Target, a peptidase A2 domain-containing protein from the Patescibacteria group: MIKHRFKYQKYGQFYRPVIPVTLRNGSKVFRYLALIDSGADQNIFHSNLTEILKLDITKLKPYSFTGIKRESSSKGYLGIVELGIGNEFFDAPVIFSDDISDNGYGIVGQFGFFSHFKVKIDYQGKDIELKSFK

Starting binder: DLSKYPEPSVIDSYEDDEGARITMTIYVSKEKEGTIVVETENIDEDHNKIAASILKFAIAIIKATLQ

Predicted complex (target, then binder):
């Protein structure tokens, strides 16, 4: 069992459970940030990460999802990458999309994150604990 | 001078097996001032495009932190 501990981060007047994450494609490693969102179905990161990680977008599956903007569905590309928390890495499905908000972080959701970790949130203490199952 | 930034830094970073490294450290002061320190090693023209994308993300993080 592996434990990871983080604090909520302050964004303007709000505290958000944004944690450091690593995305890895072979030898290419990008350390970034993601919001922990139990209401999100999928892990979602900006499509520019496909350029950073040298993912061949022609080999990714086109994927449509409901975005925050209600006027239309959002589009992206679904792939498998290595997702890392601390020194723990695992394969996870990720949607790469241009429709991510301007907050400067991605989203980790149910498939590929909450299915991998037991997540403990203590908003009063601003504490986050992740425990991986083997 | 970074001594006025007591807040923890946020780091966006890239590395690969060619020895390329791009690190962008983001500092936000209690006075709501933000700065980015960029450090690079062993980068070429293809890595410059990667650096530009990472800088865009670093600026977005500062804006989100300061809003």
């Amino acid at each position: 069992m592996i434990k990871h501990r983080f604090k909520y981060q302050k964004y303007g007047q709000f505290y958000r459970p944004v944690i450091p994450v690593t995305l890895r494609n072979g030898s290419k490693v990008f350390r970034y940030l993601a919001l922990i969102d139990s209401g999100a179905d999928q892990n979602i990161f900006h499509s520019n990460l496909t350029e950073i990680l040298k993912l061949d977008i022609t080999k990714l599956k086109p994927y449509s999802f409901t975005g925050i903007k209600r006027e239309s569905s959002s589009k992206g590309y679904l792939g498998i990458v290595e997702l890392g928390i601390g020194n723990e890495f695992f394969d996870a499905p990720v949607i790469f999309s241009d429709d991510i908000s301007d907050n400067g972080y991605g989203i980790v959701g149910q498939f590929g994150f909450f299915s991998h970790f037991k997540v403990k949130i203590d908003y009063q203490g601003k504490d986050i604990e992740l425990k991986s199952f083997k | 001078d970074l001594s006025k930034y007591p807040e923890p830094s946020v780091i966006d970073s890239y590395e690969d097996d060619e020895g390329a490294r791009i690190t962008m450290t983001i500092y936000v002061s209690k006075e709501k001032e933000g700065t980015i320190v960029v450090e690079t090693e062993n980068i070429d023209e293809d890595h410059n495009k990667i650096a530009a994308s990472i800088l865009k993300f670093a600026i977005a993080i500062i804006k989100a932190t300061l809003q």

All structures and binding outcomes described here are computed predictions, and none comes from an experiment.

Ala64, on the binder's helix, rests against the target's Tyr11. What does the mutation A64E do?

Result: Predicted binding is far weaker, and the mutant has no reliable placement on the target. A spot beside an aromatic ring probably suits a methyl group better than a longer, charged side chain. The starting binder remains the working design.

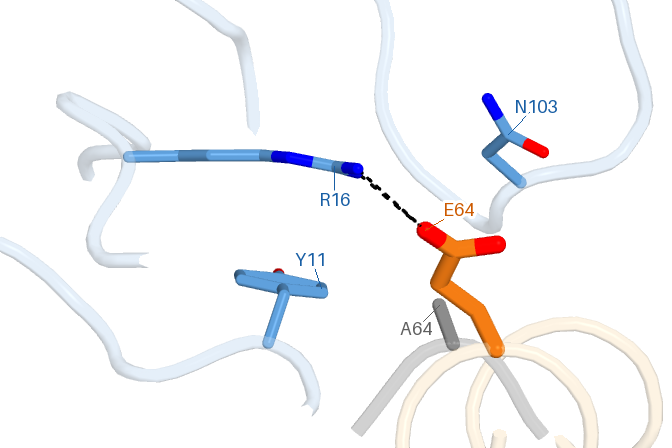
A64E near target Tyr11, Arg16 and Asn103, with the old side chain in gray, the new one in orange and target residues in blue. Throughout, dashed lines are the polar contacts of just the one model drawn; the text follows the consensus of the predictions, so the two can differ.

The binder's Ile54, also on the helix, lies against target Phe30. How does I54Y fare?

Result: It ranks far worse, with no dependable bound arrangement. The site seems to need a compact hydrophobic side chain, and tyrosine brings both bulk and a polar hydroxyl.

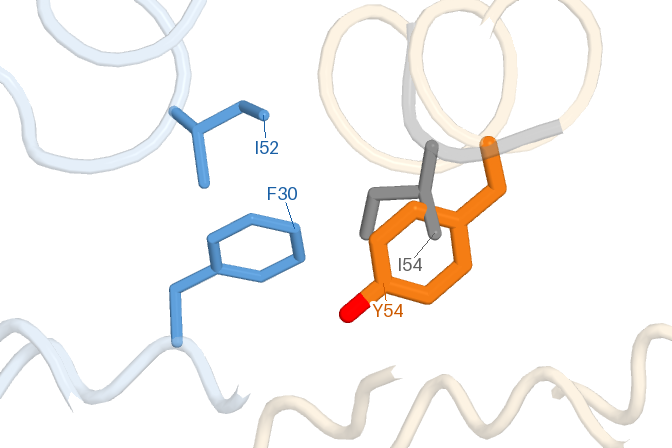
I54Y overlaid on the earlier design's pose, with target Phe30 and Ile52.

Lys56 of the binder's helix only grazes target Asn48. What follows from K56R?

Result: The mutation is predicted to weaken binding greatly. Arginine keeps the positive charge and the same marginal contact, so the contacts do not explain the drop.

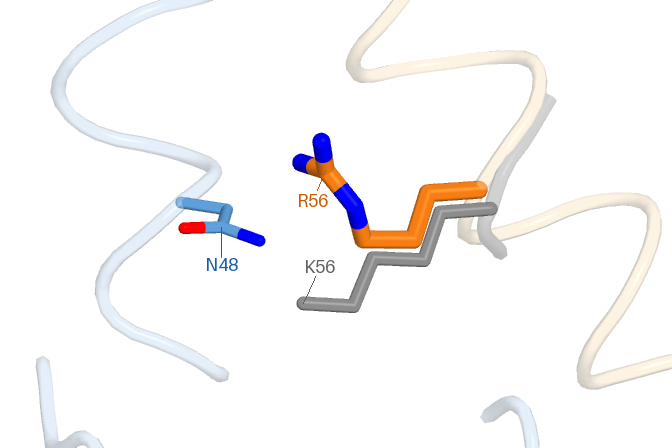
K56R beside target Asn48.

The binder's helical Ala60 brushes a target loop at Asp102, Asn103 and Gly104. How does A60Q compare?

Result: This mutant ranks far worse and cannot be placed with confidence. There may be too little room beside the loop for a side chain much larger than alanine's.

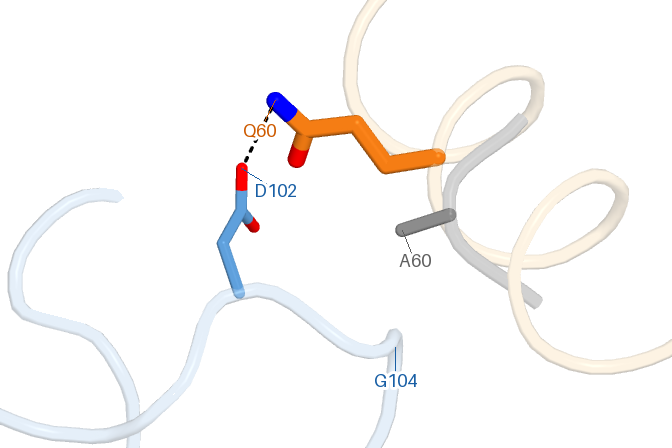
A60Q with target Asp102 and Gly104.

Phe57 reaches from the binder's helix to target Phe30, Tyr32, His46, Asn48, Leu49 and Ile52. What happens with F57N?

Result: Predicted binding is much weaker, and no convincing complex emerges. Small, polar asparagine is probably a poor replacement for a ring that covers this largely hydrophobic patch.

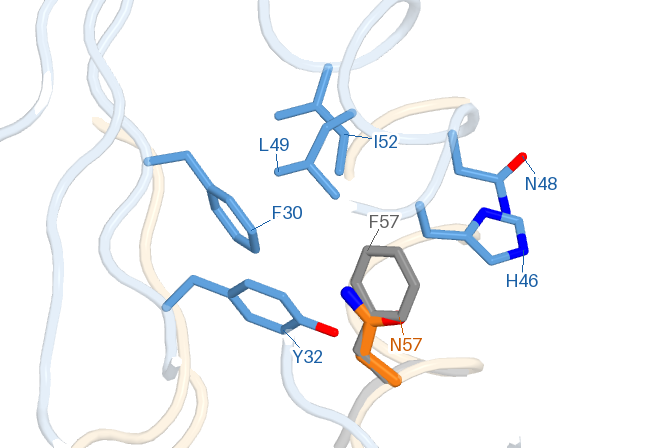
F57N superimposed on the earlier design's pose, among target Phe30, Tyr32, His46, Asn48, Leu49 and Ile52.

What if binder Ala60, at the fringe of the target's Asp102 to Gly104 loop, takes the mutation A60P?

Result: The mutant ranks worse. Proline presses against target Asp102 and Gly104, but binder Val10 loses target Leu33, binder Asp16 loses target Lys28, and binder Thr65 loses its backbone hydrogen bond to target Gly12. Proline may distort the helix or crowd the loop, shifting the fit elsewhere.

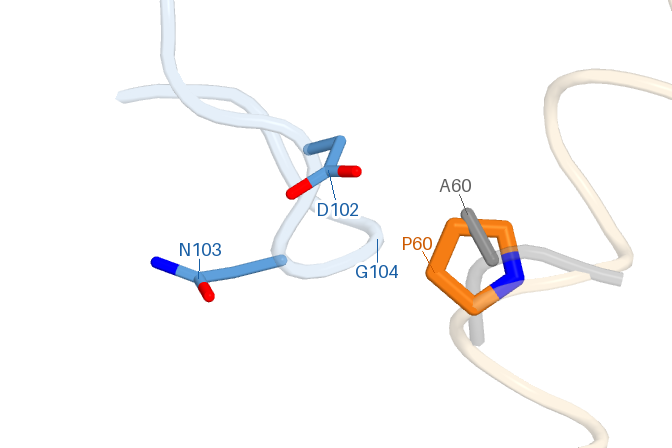
A60P with target Asp102, Asn103 and Gly104.

Asp17, in a binder loop, touches target Ser27 and forms a hydrogen bond with it. What is the effect of D17L?

Result: Predicted binding is weaker. Leu17 still touches that serine, with a hydrogen bond between their backbones, and binder Asp16 gains a salt bridge to target Lys28. A polar side chain may simply suit this polar partner better, despite the gain next door.

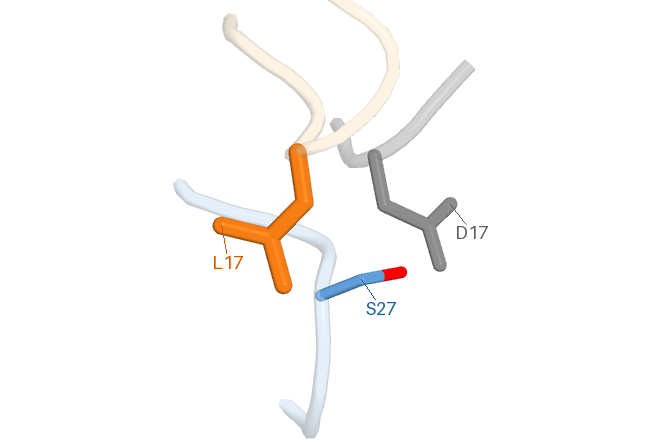
D17L beside target Ser27.

Binder Ala60 makes only glancing contact with target Asp102, Asn103 and Gly104. Where does A60Y rank?

Result: It ranks far worse, although the tyrosine lies against target Asp102. Glutamine, proline and tyrosine all trail alanine, which suggests a need for a small residue that favors a helix.

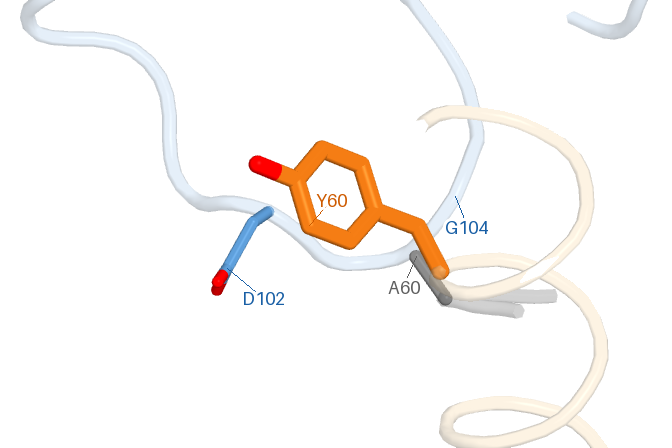
A60Y with target Asp102 and Gly104.

Lys32, on the binder's third strand, has no consistent contact with the target. What does K32L do?

Result: Binding is predicted to weaken sharply, and the binder's placement becomes uncertain. No direct contact accounts for this, though an effect on the binder's own fold is possible.

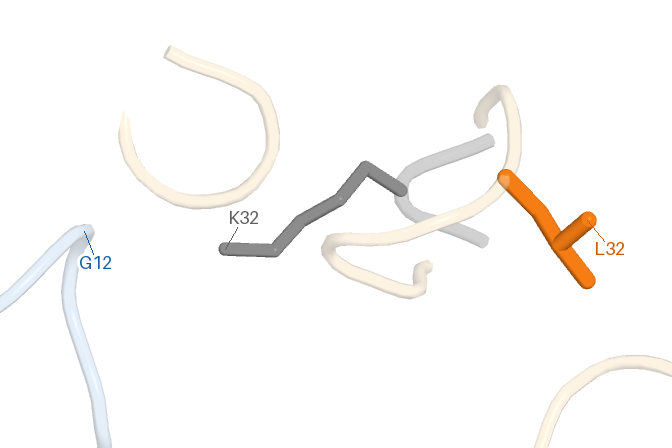
K32L overlaid on the earlier design's pose, with target Gly12.

Asp12, on the binder's first strand, sits against target Phe30. How does D12L fare?

Result: Predicted binding is stronger, and this mutant becomes the working design. Leu12 meets both Phe30 and Tyr32 of the target, whose rings probably favor a hydrophobic neighbor over a carboxylate. Elsewhere, binder Thr65 gains contact with target Tyr11, while binder Val10 loses target Leu33.

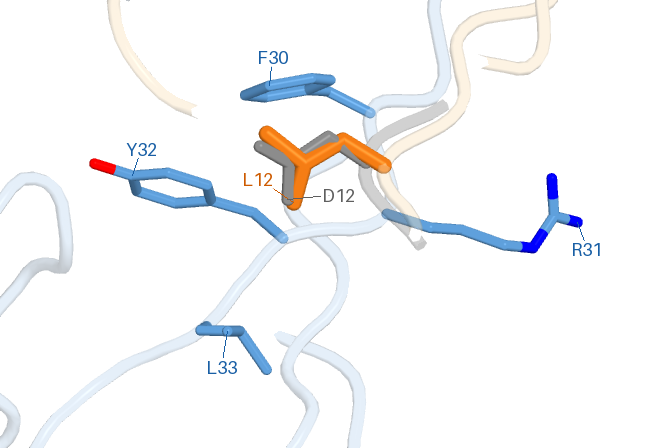
D12L with target Phe30, Arg31, Tyr32 and Leu33.

In the working design, Ile54 still lies against target Phe30. What comes of I54R?

Result: The mutant ranks far worse and yields no trustworthy complex. Arginine likely puts a long, charged side chain where compact nonpolar packing is needed.

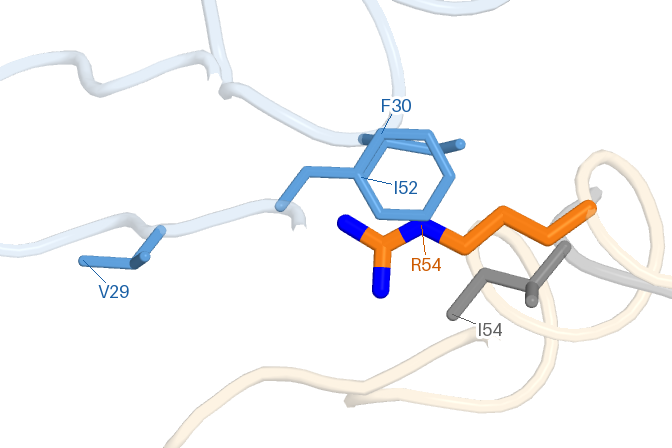
I54R superimposed on the earlier design's pose, with target Val29, Phe30 and Ile52.

How does I54K affect the same contact between the binder's helix and target Phe30?

Result: Predicted binding is far weaker, with no reliable bound position. Tyrosine, arginine and lysine all reach farther than isoleucine and end in polar groups, so both shape and hydrophobicity may matter here.

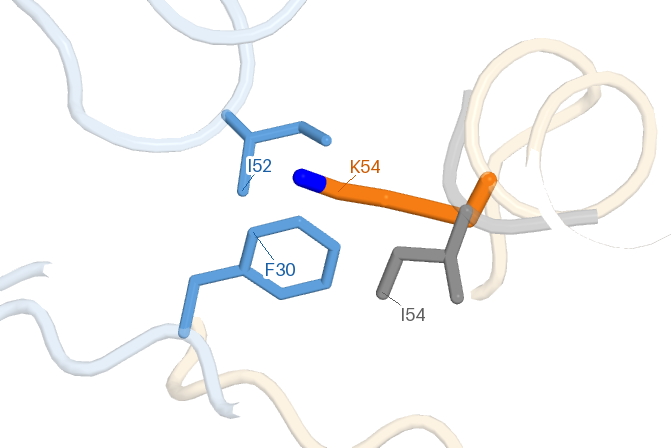
I54K overlaid on the earlier design's pose, with target Phe30 and Ile52.

Tyr14, on the binder's first strand, contacts target Lys28 and Ile52. What happens with Y14K?

Result: It ranks far worse, and how it would sit on the target is unclear. The likely costs are the loss of a broad aromatic surface and a new positive charge near the target's lysine.

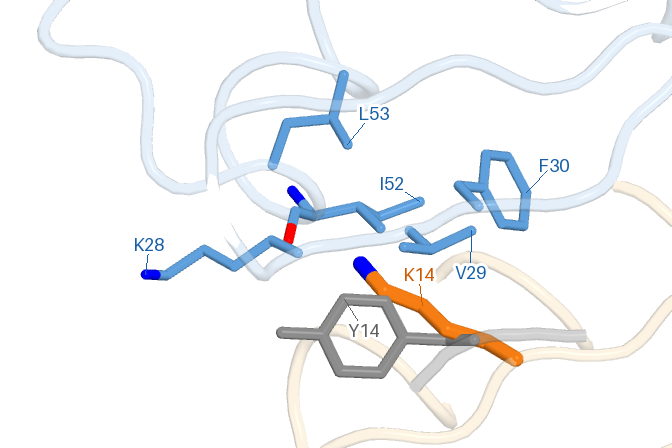
Y14K superimposed on the earlier design's pose, with target Lys28, Val29, Phe30, Ile52 and Leu53.

Thr65, near the end of the binder's helix, touches target Tyr11 and shares a backbone hydrogen bond with target Gly12. What does T65K do?

Result: It is predicted to strengthen binding and joins D12L in the working design. Lys65 keeps both contacts and adds a hydrogen bond to target Gln9, probably thanks to its longer reach. This appears to outweigh binder Ile61 losing contact with target Tyr11 and Tyr105.

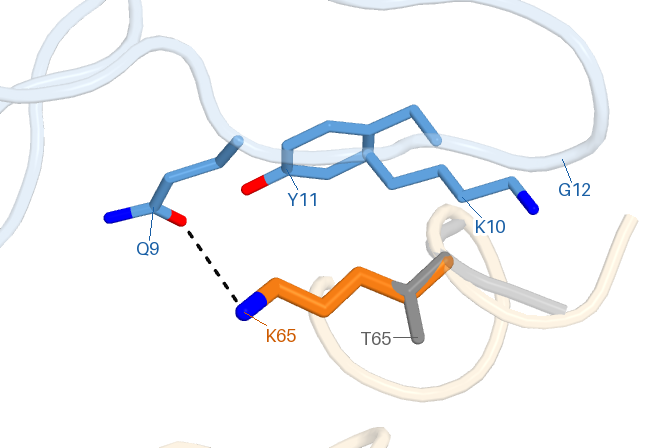
T65K with target Gln9, Lys10, Tyr11 and Gly12.

Binder Tyr14 rests against target Lys28 and Ile52. How does Y14W compare with the working design?

Result: The two rank about the same, and tyrosine stays. Trp14 gives up target Lys28 but still touches target Ile52 and forms a hydrogen bond to its backbone. Taken with Y14K, this suggests that an aromatic ring matters more than which ring it is.

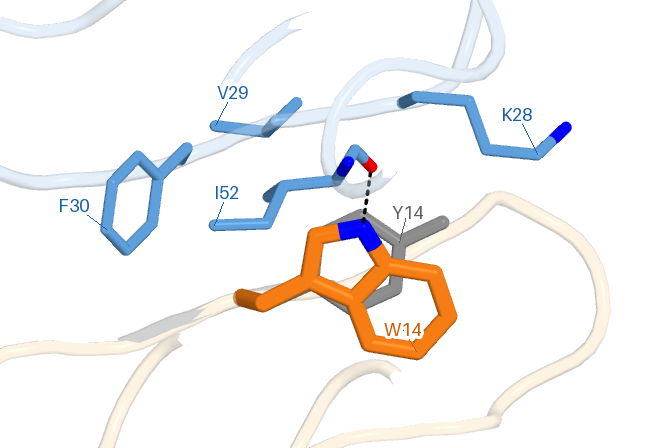
Y14W with target Lys28, Val29, Phe30 and Ile52.

The working design's Phe57 contacts target Tyr32, His46, Asn48, Leu49 and Ile52. What is the effect of F57I?

Result: Predicted binding is essentially unchanged, so phenylalanine is kept. Ile57 meets target Phe30, Tyr32 and Asn48, and binder Ser53 gains a hydrogen bond to target Glu51. Since isoleucine is tolerated and asparagine is not, hydrophobicity seems more important here than aromaticity.

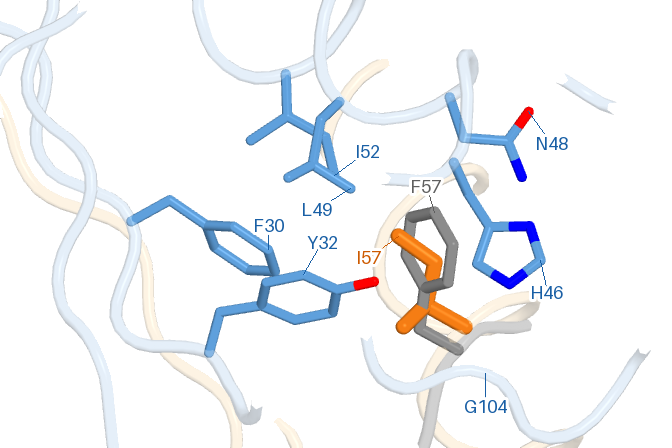
F57I among target Phe30, Tyr32, His46, Asn48, Leu49 and Ile52.

Ser53, on the binder's helix, touches target Ile52. Where does S53L rank?

Result: It ranks better and is carried into the working design. Leu53 spans Asn48, Glu51 and Ile52 on the target's helix, probably filling space that serine leaves open. Binder Val10 regains target Leu33 and binder Lys65 adds a hydrogen bond to the backbone of target Lys10, while binder Leu12 loses target Phe30.

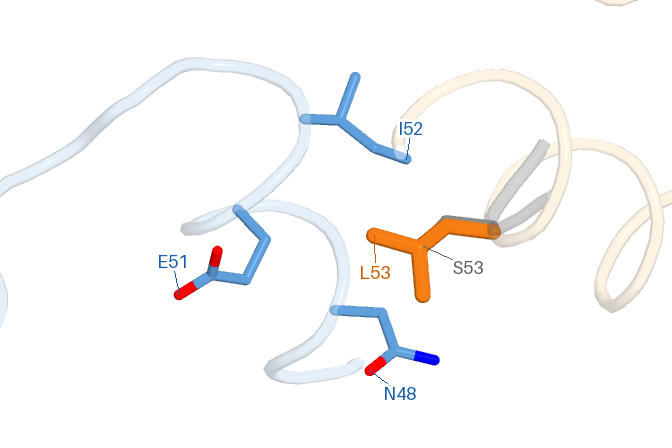
S53L with target Asn48, Glu51 and Ile52.

The best design of the series combines D12L, S53L and T65K. It ranks far better than the starting binder, and its interface is predicted with confidence.

Final binder: DLSKYPEPSVILSYEDDEGARITMTIYVSKEKEGTIVVETENIDEDHNKIAALILKFAIAIIKAKLQ

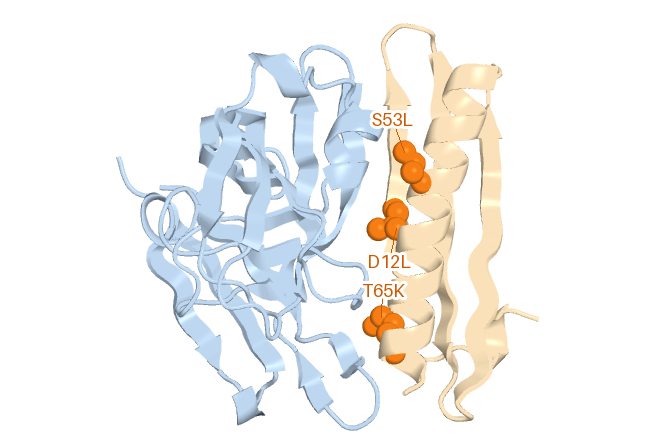
The whole final complex, with the target in pale blue, the binder in pale orange and the side chains changed by D12L, S53L and T65K as orange spheres.

Against this target, the predictions favor a binder that pairs one strand with the target's own and lays a helix over the neighboring hydrophobic surface. Binder Ser13 and Glu15 make backbone hydrogen bonds to target Arg31 and Val29, respectively, and Glu15 also forms a salt bridge with that arginine. Around this pairing, the binder does best with leucine at 12 against target Tyr32, an aromatic residue at 14 against target Ile52, and aspartate rather than leucine at 17 beside target Ser27.

On the binder's helix, the predictions favor leucine at 53, isoleucine at 54 and phenylalanine or isoleucine at 57, together covering the patch around target Phe30, Tyr32 and Ile52. Alanine is preferred at binder positions 60 and 64, where space seems limited, and lysine at 65 reaches target Gln9 and Lys10.

The changes to avoid in the binder are charged or polar replacements at 54 and 57, lysine at 14, larger residues or proline at 60, and glutamate at 64. The predictions also favor keeping binder Lys32 and Lys56, a reminder that a residue with little or no target contact is not always free to change.